Substitutions in a nanobody designed against endoribonuclease YbeY

The target was bacterial endoribonuclease YbeY: MTEGGTVSEVSPYEITVSGRLGALQHADVRAAVARVFDGEGRAVVLSVTFVGRDTMRCLNATHKDHDWPTDVLAFALTDPCGRTAGDVYVCPWIAAREARQRGLPLREELLRLVIHGALHALGYDHPDDAGRTRSPMWRRQERYVGMLA

The starting nanobody, numbered sequentially along its chain, was: QVQLVESGGGLVQAGDSLTLSCAASGRTLILRDVGWFRQHPGKEREFVASIHWLAGSTYYADSVKGRFTISRDDVKNMVYLQMNSLKPEDTAVYYCAANLPGKWATRAESYKYWGQGTQVTVSS

A model of the two together, with the target as the first chain:
């Protein structure tokens, strides 16, 4: 008796991971992004690039008018084929510093930044002030972080 | 703040190969795509190929896929376009160009930085 057979599965997820990830593996990043896309019931083509402190400062200064590095930077765009897409840049150096200062595991902090970037790529936003941690985006973010931690 | 200089153009026969080079200098860490456009006489520039500067992923126009290969040397800040099996219709001025994050890779108007162009002529 054979129950097998090819099931037509279409993965809508195109996730490119590049750079030196620190405490994460490429699969960790892909799994975190996939969790967000599954939970939100939609996805975009996503590029996640891990960059050093100096590169992040240059990106942030040029594109956000902030002459300092940040832990994550995200852009929403439509790719050449007309699909919606996102570019996420993560700085492990800043993440490590923040994790140490707050007594949090580095792996968890890196996953938080990846999830944060993925949510921005899907169109979520938040205030830049103290209201950030009370935003609907932050609540979604922390729920996904909890699922992976 | 970014300068691009092309080289390697010339006259070749149909079927030949040719490699174009693009030297990038300045604040290149801000770039998203570095790529090539070409312009036939009397026509608008058309996209040829691009490479994500930081990540290395590549993209090609259908008309050159399988014949052209884009690559980079991130130590020397160079981008190369290897053009194989050249045809007379590949005759054009080839421009190296670069854009910033949040821009379309295939639209010339999205590219902020441009080289001066290098002529490629393919005789039949």

All structures and effects on binding described here were computed, and none was measured.

The first design, R27Y/I30V/L100Y, ranked far worse than the starting nanobody. Originally, binder Arg27 in CDR1 hydrogen-bonded to target Thr62, while Ile30 lay against target Cys58 and Thr62 and made a backbone hydrogen bond to target His63. Binder Leu100 in CDR3 also touched that histidine. The variant had no reliable binding geometry, so the loss could not be traced to one contact.

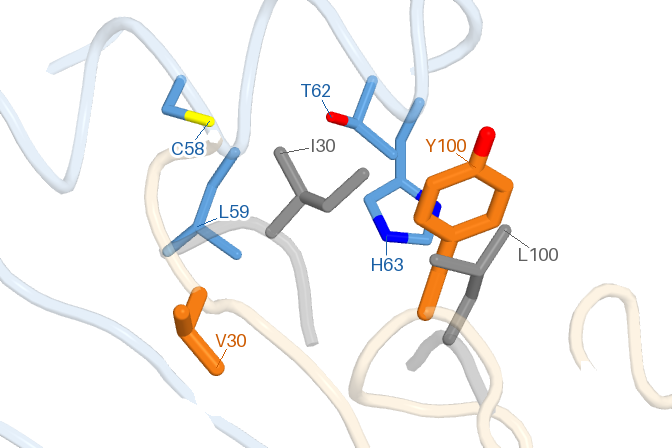
L100Y and I30V near target Cys58, Leu59, Thr62 and His63, with old side chains gray, new ones orange and target residues blue. Only one of the repeated predictions is pictured each time, with dashes for its possible hydrogen bonds; a bond that most other predictions lack is treated as absent in the text.

R27E/Y59I/T106K was predicted to be very harmful. It reversed the charge of the binder side chain that had bonded to target Thr62, whereas binder Tyr59 in CDR2 and Thr106 in CDR3 had lacked stable contacts. Losing arginine's hydrogen bond may have mattered, but the new complex was too uncertain to tell.

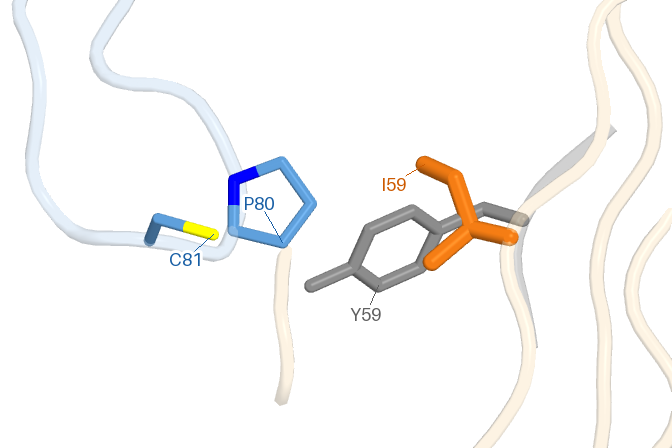
Y59I, overlaid on the earlier pose, near target Pro80 and Cys81.

R32K/W104N was disfavored by the calculation. Binder Arg32 in CDR1 had formed a salt bridge with target Asp87, and Trp104 in CDR3 had rested on target Thr78 and Asp79. Lysine kept the charge, but asparagine offered much less packing surface than tryptophan, a possible reason why the variant could not be placed reliably.

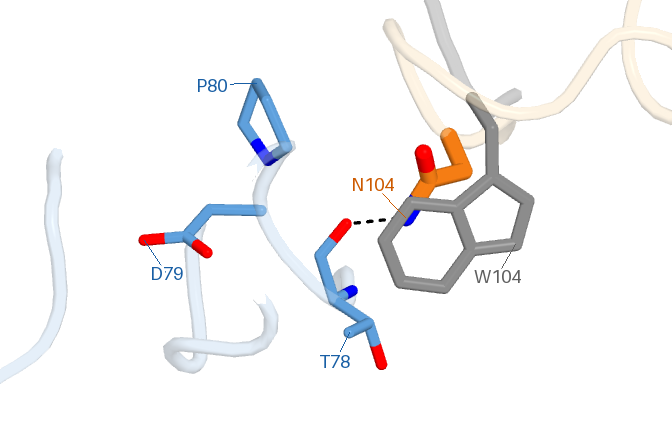
W104N beside target Thr78, Asp79 and Pro80.

L100T/P101N ranked far below the starting design. Both original CDR3 residues had contacted target His63, and Pro101 also reached target Phe75. The polar replacements may have suited these aromatic rings poorly, although no dependable model emerged to confirm this.

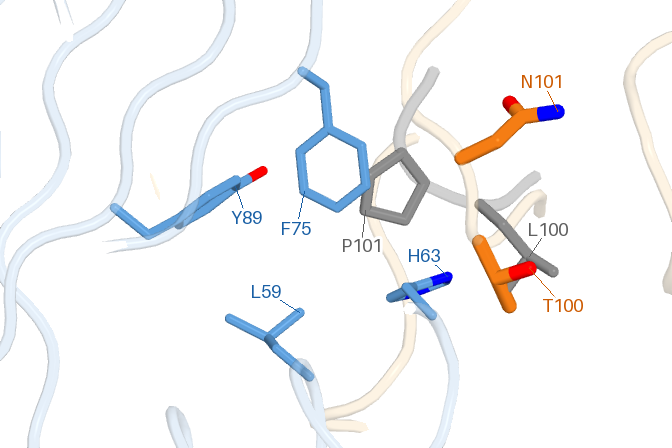
P101N and L100T, overlaid on the earlier pose, near target Leu59, His63, Phe75 and Tyr89.

Y59L/L100Y was strongly disfavored. Of the two binder residues replaced, only Leu100 had held a steady contact, with target His63. Tyrosine there had now twice accompanied an ill-defined complex, suggesting that its ring fitted badly, though it was not tested alone.

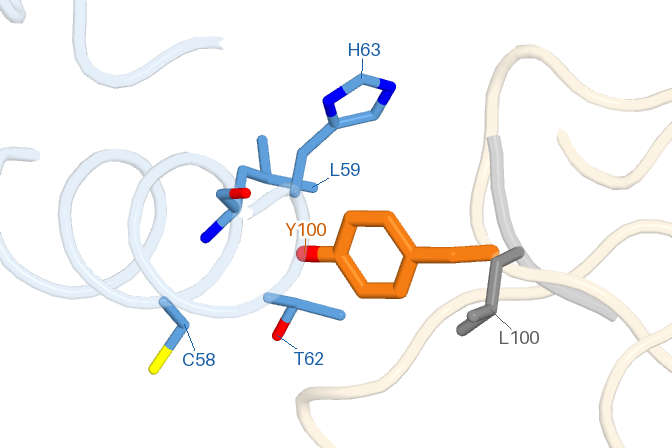
L100Y near target Cys58, Leu59, Thr62 and His63.

L29I/Y59F was predicted to be harmless, ranking about level with the start. In CDR1, Ile29 packed against target Thr55 and Cys58, which leucine had only grazed, and binder Phe59 gained contact with target Pro80. Binder Leu100 and Pro101 lost their packing on target His63, however, perhaps cancelling those gains. The starting design remained the current lead.

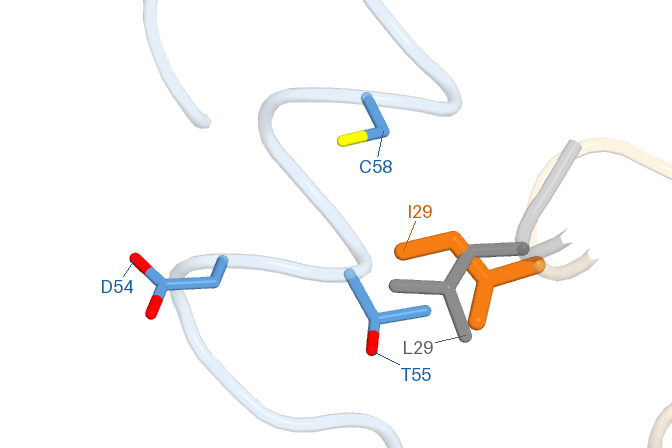
L29I beside target Asp54, Thr55 and Cys58.

With L29S/W104R, the nanobody ranked far worse. Binder Leu29 had made only glancing contact, so the likelier cause was the exchange of Trp104's flat ring, which had lain on target Thr78 and Asp79, for a flexible, charged chain. The variant's position on the target was unresolved.

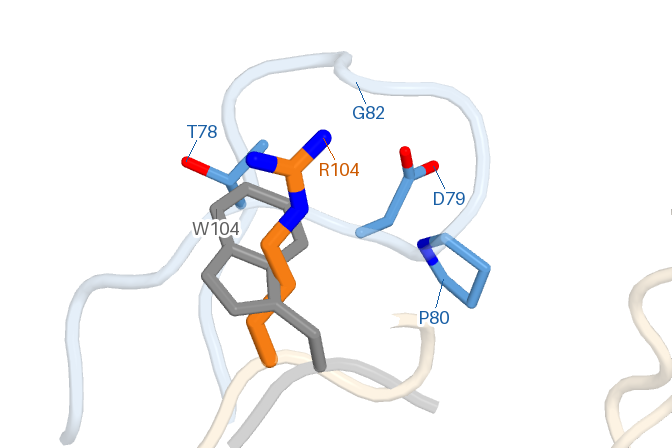
W104R near target Thr78, Asp79, Pro80 and Gly82.

L54S/A105L was predicted to be harmful and gave no trustworthy complex. Binder Leu54 in CDR2 had nestled against target Thr55 and Tyr89, while Ala105 in CDR3 had no lasting partner. Serine was probably too small and polar to replace that packing, though added bulk at position 105 could also have interfered.

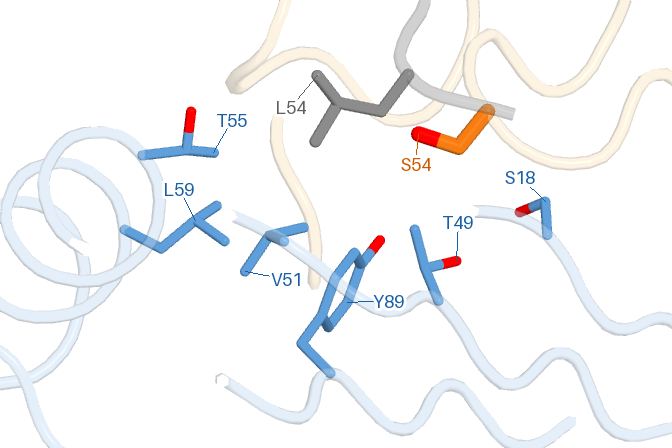
L54S near target Ser18, Thr49, Val51, Thr55, Leu59 and Tyr89.

L54S/L100G ranked worse than the current lead. It removed two binder leucines, one from target Thr55 and Tyr89 and the other from target His63. Lost hydrophobic surface was a plausible cause, but the modelled arrangement was too doubtful to show it.

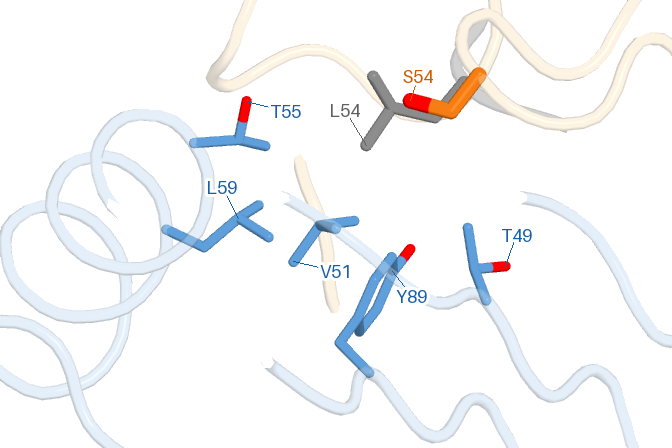
L54S, overlaid on the earlier pose, near target Thr49, Val51, Thr55, Leu59 and Tyr89.

I30V/R32A/A105G ranked better and became the current lead. Binder Val30 lay against target Cys58 and Leu59, giving up isoleucine's contacts with Thr62 and His63. Binder Ala32 lacked the salt bridge to target Asp87, and Gly105 only brushed target residues 78 to 80. Elsewhere, binder His52 in CDR2 gained hydrogen bonds to target Asp87 and Tyr89, and binder Phe47 met target Pro80. This rearrangement may have outweighed the losses, but no single substitution could be credited.

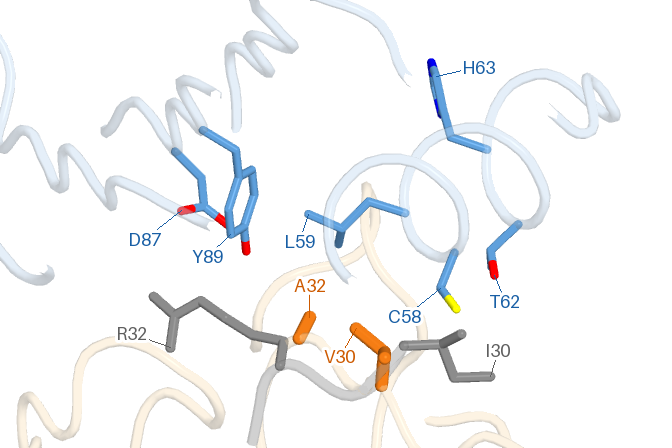
I30V and R32A near target Cys58, Leu59, Thr62, His63, Asp87 and Tyr89.

Adding L29P/P101I was predicted to be helpful, and both substitutions were carried forward. Binder Pro101 had by now rested only on target Leu59, whereas isoleucine also reached target Phe75 and Tyr89, apparently filling this hydrophobic patch more fully. Binder Pro29 just skimmed target Cys58 and Leu59, and binder Thr106 gained packing against target Pro80 and Cys81.

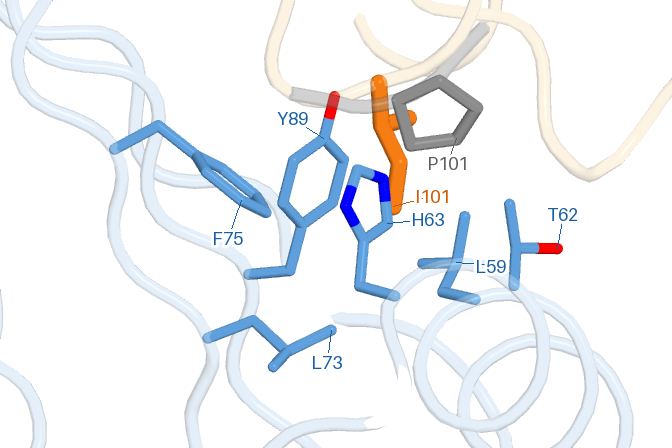
P101I among target Leu59, Thr62, His63, Leu73, Phe75 and Tyr89.

D33W/A55T/W104R ranked far worse than the new lead and could not be positioned with confidence. Binder Trp104 had spread across target Leu77, Asp79, Pro80 and Asp87, Ala55 in CDR2 had made a backbone hydrogen bond to target Ser18, and Asp33 in CDR1 had grazed target Pro80. Despite the nearby aspartates, arginine probably could not replace the broad tryptophan contact, and the other two substitutions may have added crowding.

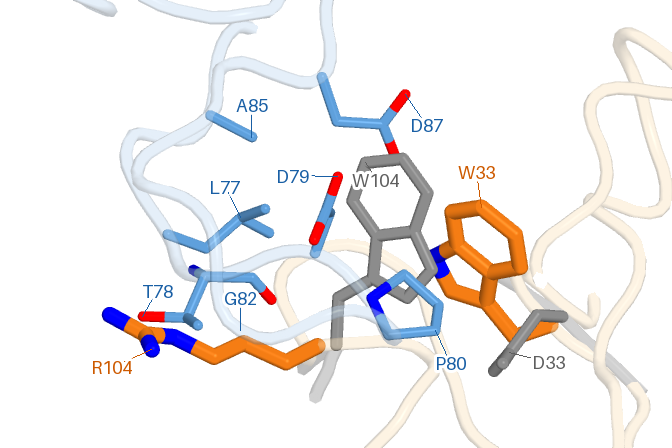
W104R and D33W, overlaid on the earlier pose, near target Leu77, Asp79, Pro80 and Asp87.

I101P/G105A, which restored two starting residues, was strongly disfavored. It removed the isoleucine that had spanned target Leu59, Phe75 and Tyr89, and added a methyl group where binder Gly105 had formed a hydrogen bond with target Thr78, backbone to backbone. Either change could have unsettled CDR3, and the resulting complex was poorly defined.

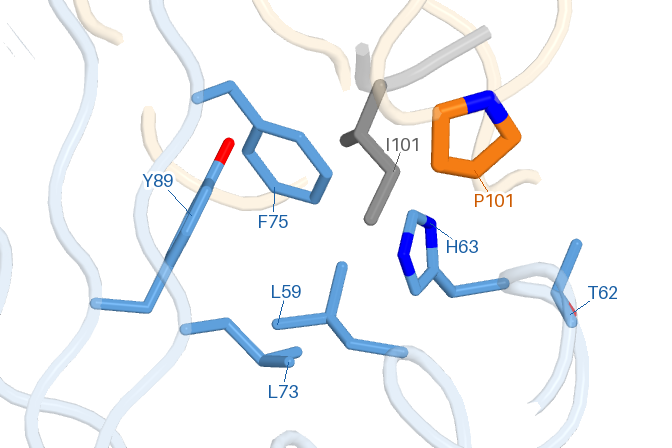
I101P among target Leu59, Thr62, His63, Leu73, Phe75 and Tyr89.

For L54I/I101L/K103W, the predicted effect was very harmful, with no reliable geometry. Binder Leu54 and Ile101 had both contacted target Tyr89, and their replacements kept the same size but moved the branch point. Shape may therefore have mattered there, although the large tryptophan replacing Lys103 in CDR3, which had scarcely reached target Leu77, was an equally possible cause.

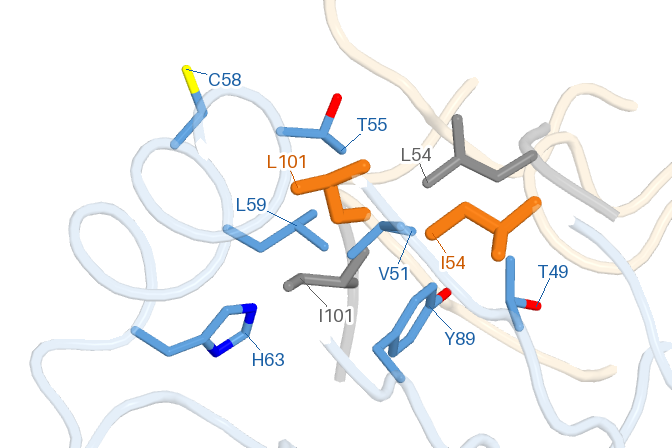
I101L and L54I, overlaid on the earlier pose, near target Thr55, Leu59, His63 and Tyr89.

V30I/I101P ranked far worse. Binder Ile30 touched target Cys58 and Leu59, where valine had touched Cys58 and Thr62. Binder Pro101 kept target Leu59 and Phe75 and gained packing and a backbone hydrogen bond with His63, but no longer reached Tyr89. That loss may have contributed, though the contacts alone did not explain so large a drop.

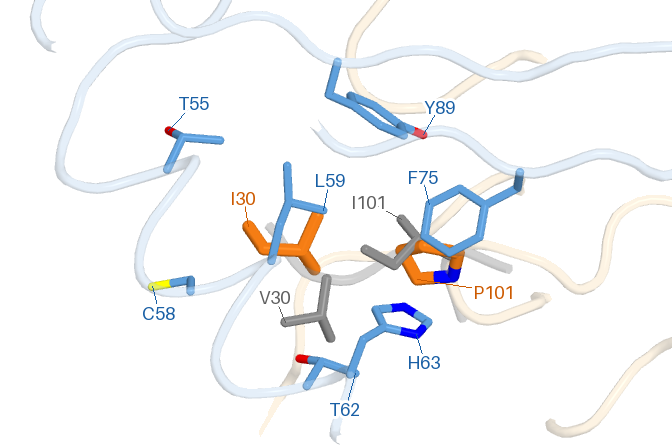
I101P and V30I near target Cys58, Leu59, Thr62, His63, Phe75 and Tyr89.

H52R/W104M/G105E was heavily disfavored by the calculation. All three binder positions had been engaged: His52 bonded to target Asp87 and Tyr89, Trp104 covered the surface around target Leu77 and Pro80, and Gly105 paired with the backbone of target Thr78. Losing two rings and placing glutamate near target Asp79 may each have hurt, but no credible model was available to separate them.

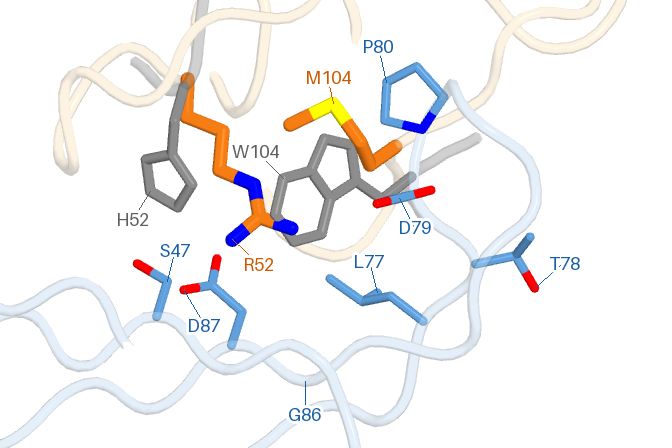
W104M and H52R near target Ser47, Leu77, Asp79, Pro80 and Asp87.

A32R/I101V was favored and became the current lead. Binder Arg32 restored the salt bridge to target Asp87, where alanine had merely brushed target Tyr89. Binder Val101 kept isoleucine's partners and added packing and a backbone hydrogen bond with target His63. Binder Pro29 and Leu54 also settled against target Cys58 and Thr55, respectively. These gains seemingly outweighed the loss of the bond from binder His52 to target Asp87 and of packing by binder Phe47 and Tyr59 on target Pro80 and Asp79.

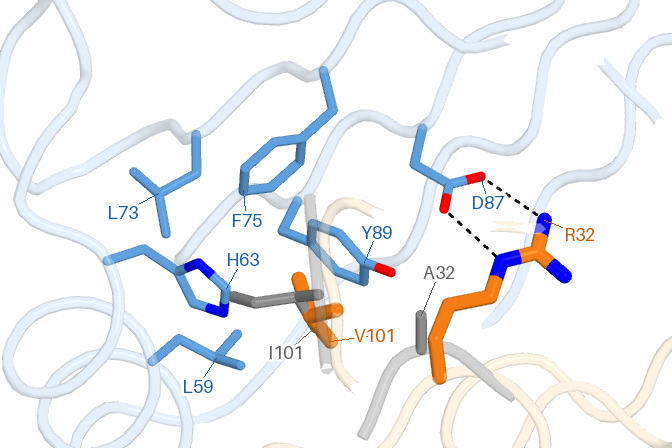
I101V and A32R near target Leu59, His63, Leu73, Phe75, Asp87 and Tyr89.

P29T/R32G/K103F was predicted to be very harmful. Binder Gly32 and Phe103 made no stable contacts, and Thr29 only grazed the target helix where proline had packed against Cys58. Binder His52 regained its bond to target Asp87, but binder Leu54 left target Thr55. The missing salt bridge and looser helix packing probably both contributed.

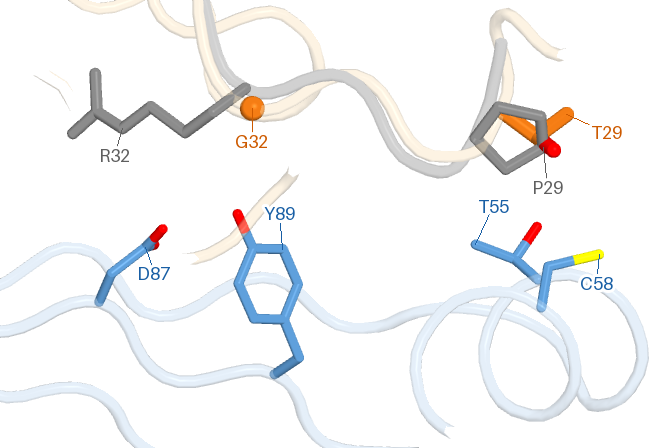
P29T and R32G near target Thr55, Cys58, Asp87 and Tyr89.

The best design overall carried L29P/I30V/P101V/A105G, ranked far better than the start and had a confidently predicted interface. Its sequence was: QVQLVESGGGLVQAGDSLTLSCAASGRTPVLRDVGWFRQHPGKEREFVASIHWLAGSTYYADSVKGRFTISRDDVKNMVYLQMNSLKPEDTAVYYCAANLVGKWGTRAESYKYWGQGTQVTVSS

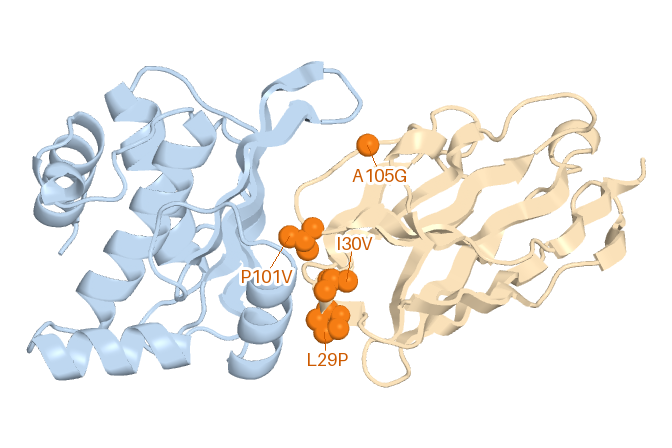
The final complex, with the target pale blue, the binder pale orange and side chains that differ from the start as orange spheres.

Taken together, the predictions favored a compact, beta-branched hydrophobic residue at binder position 101, valine or isoleucine, against target Leu59, Phe75 and Tyr89, with valine also engaging His63. They favored keeping binder Trp104 across target Val45, Leu77, Asp79, Pro80 and Ala85, with glycine beside it at position 105, and binder His52 and Leu54 against target Tyr89. In CDR1, the best design placed the small nonpolar Pro29 and Val30 on target Cys58 and Thr62, bonded Arg27 to target Thr62, and paired Arg32 with target Asp87, although earlier leads had managed without that salt bridge. Designs that replaced binder Trp104, Leu54, Leu100 or Arg27, or returned proline to position 101, were consistently disfavored. Because every substitution came with others, these predicted preferences remained inferences from combinations.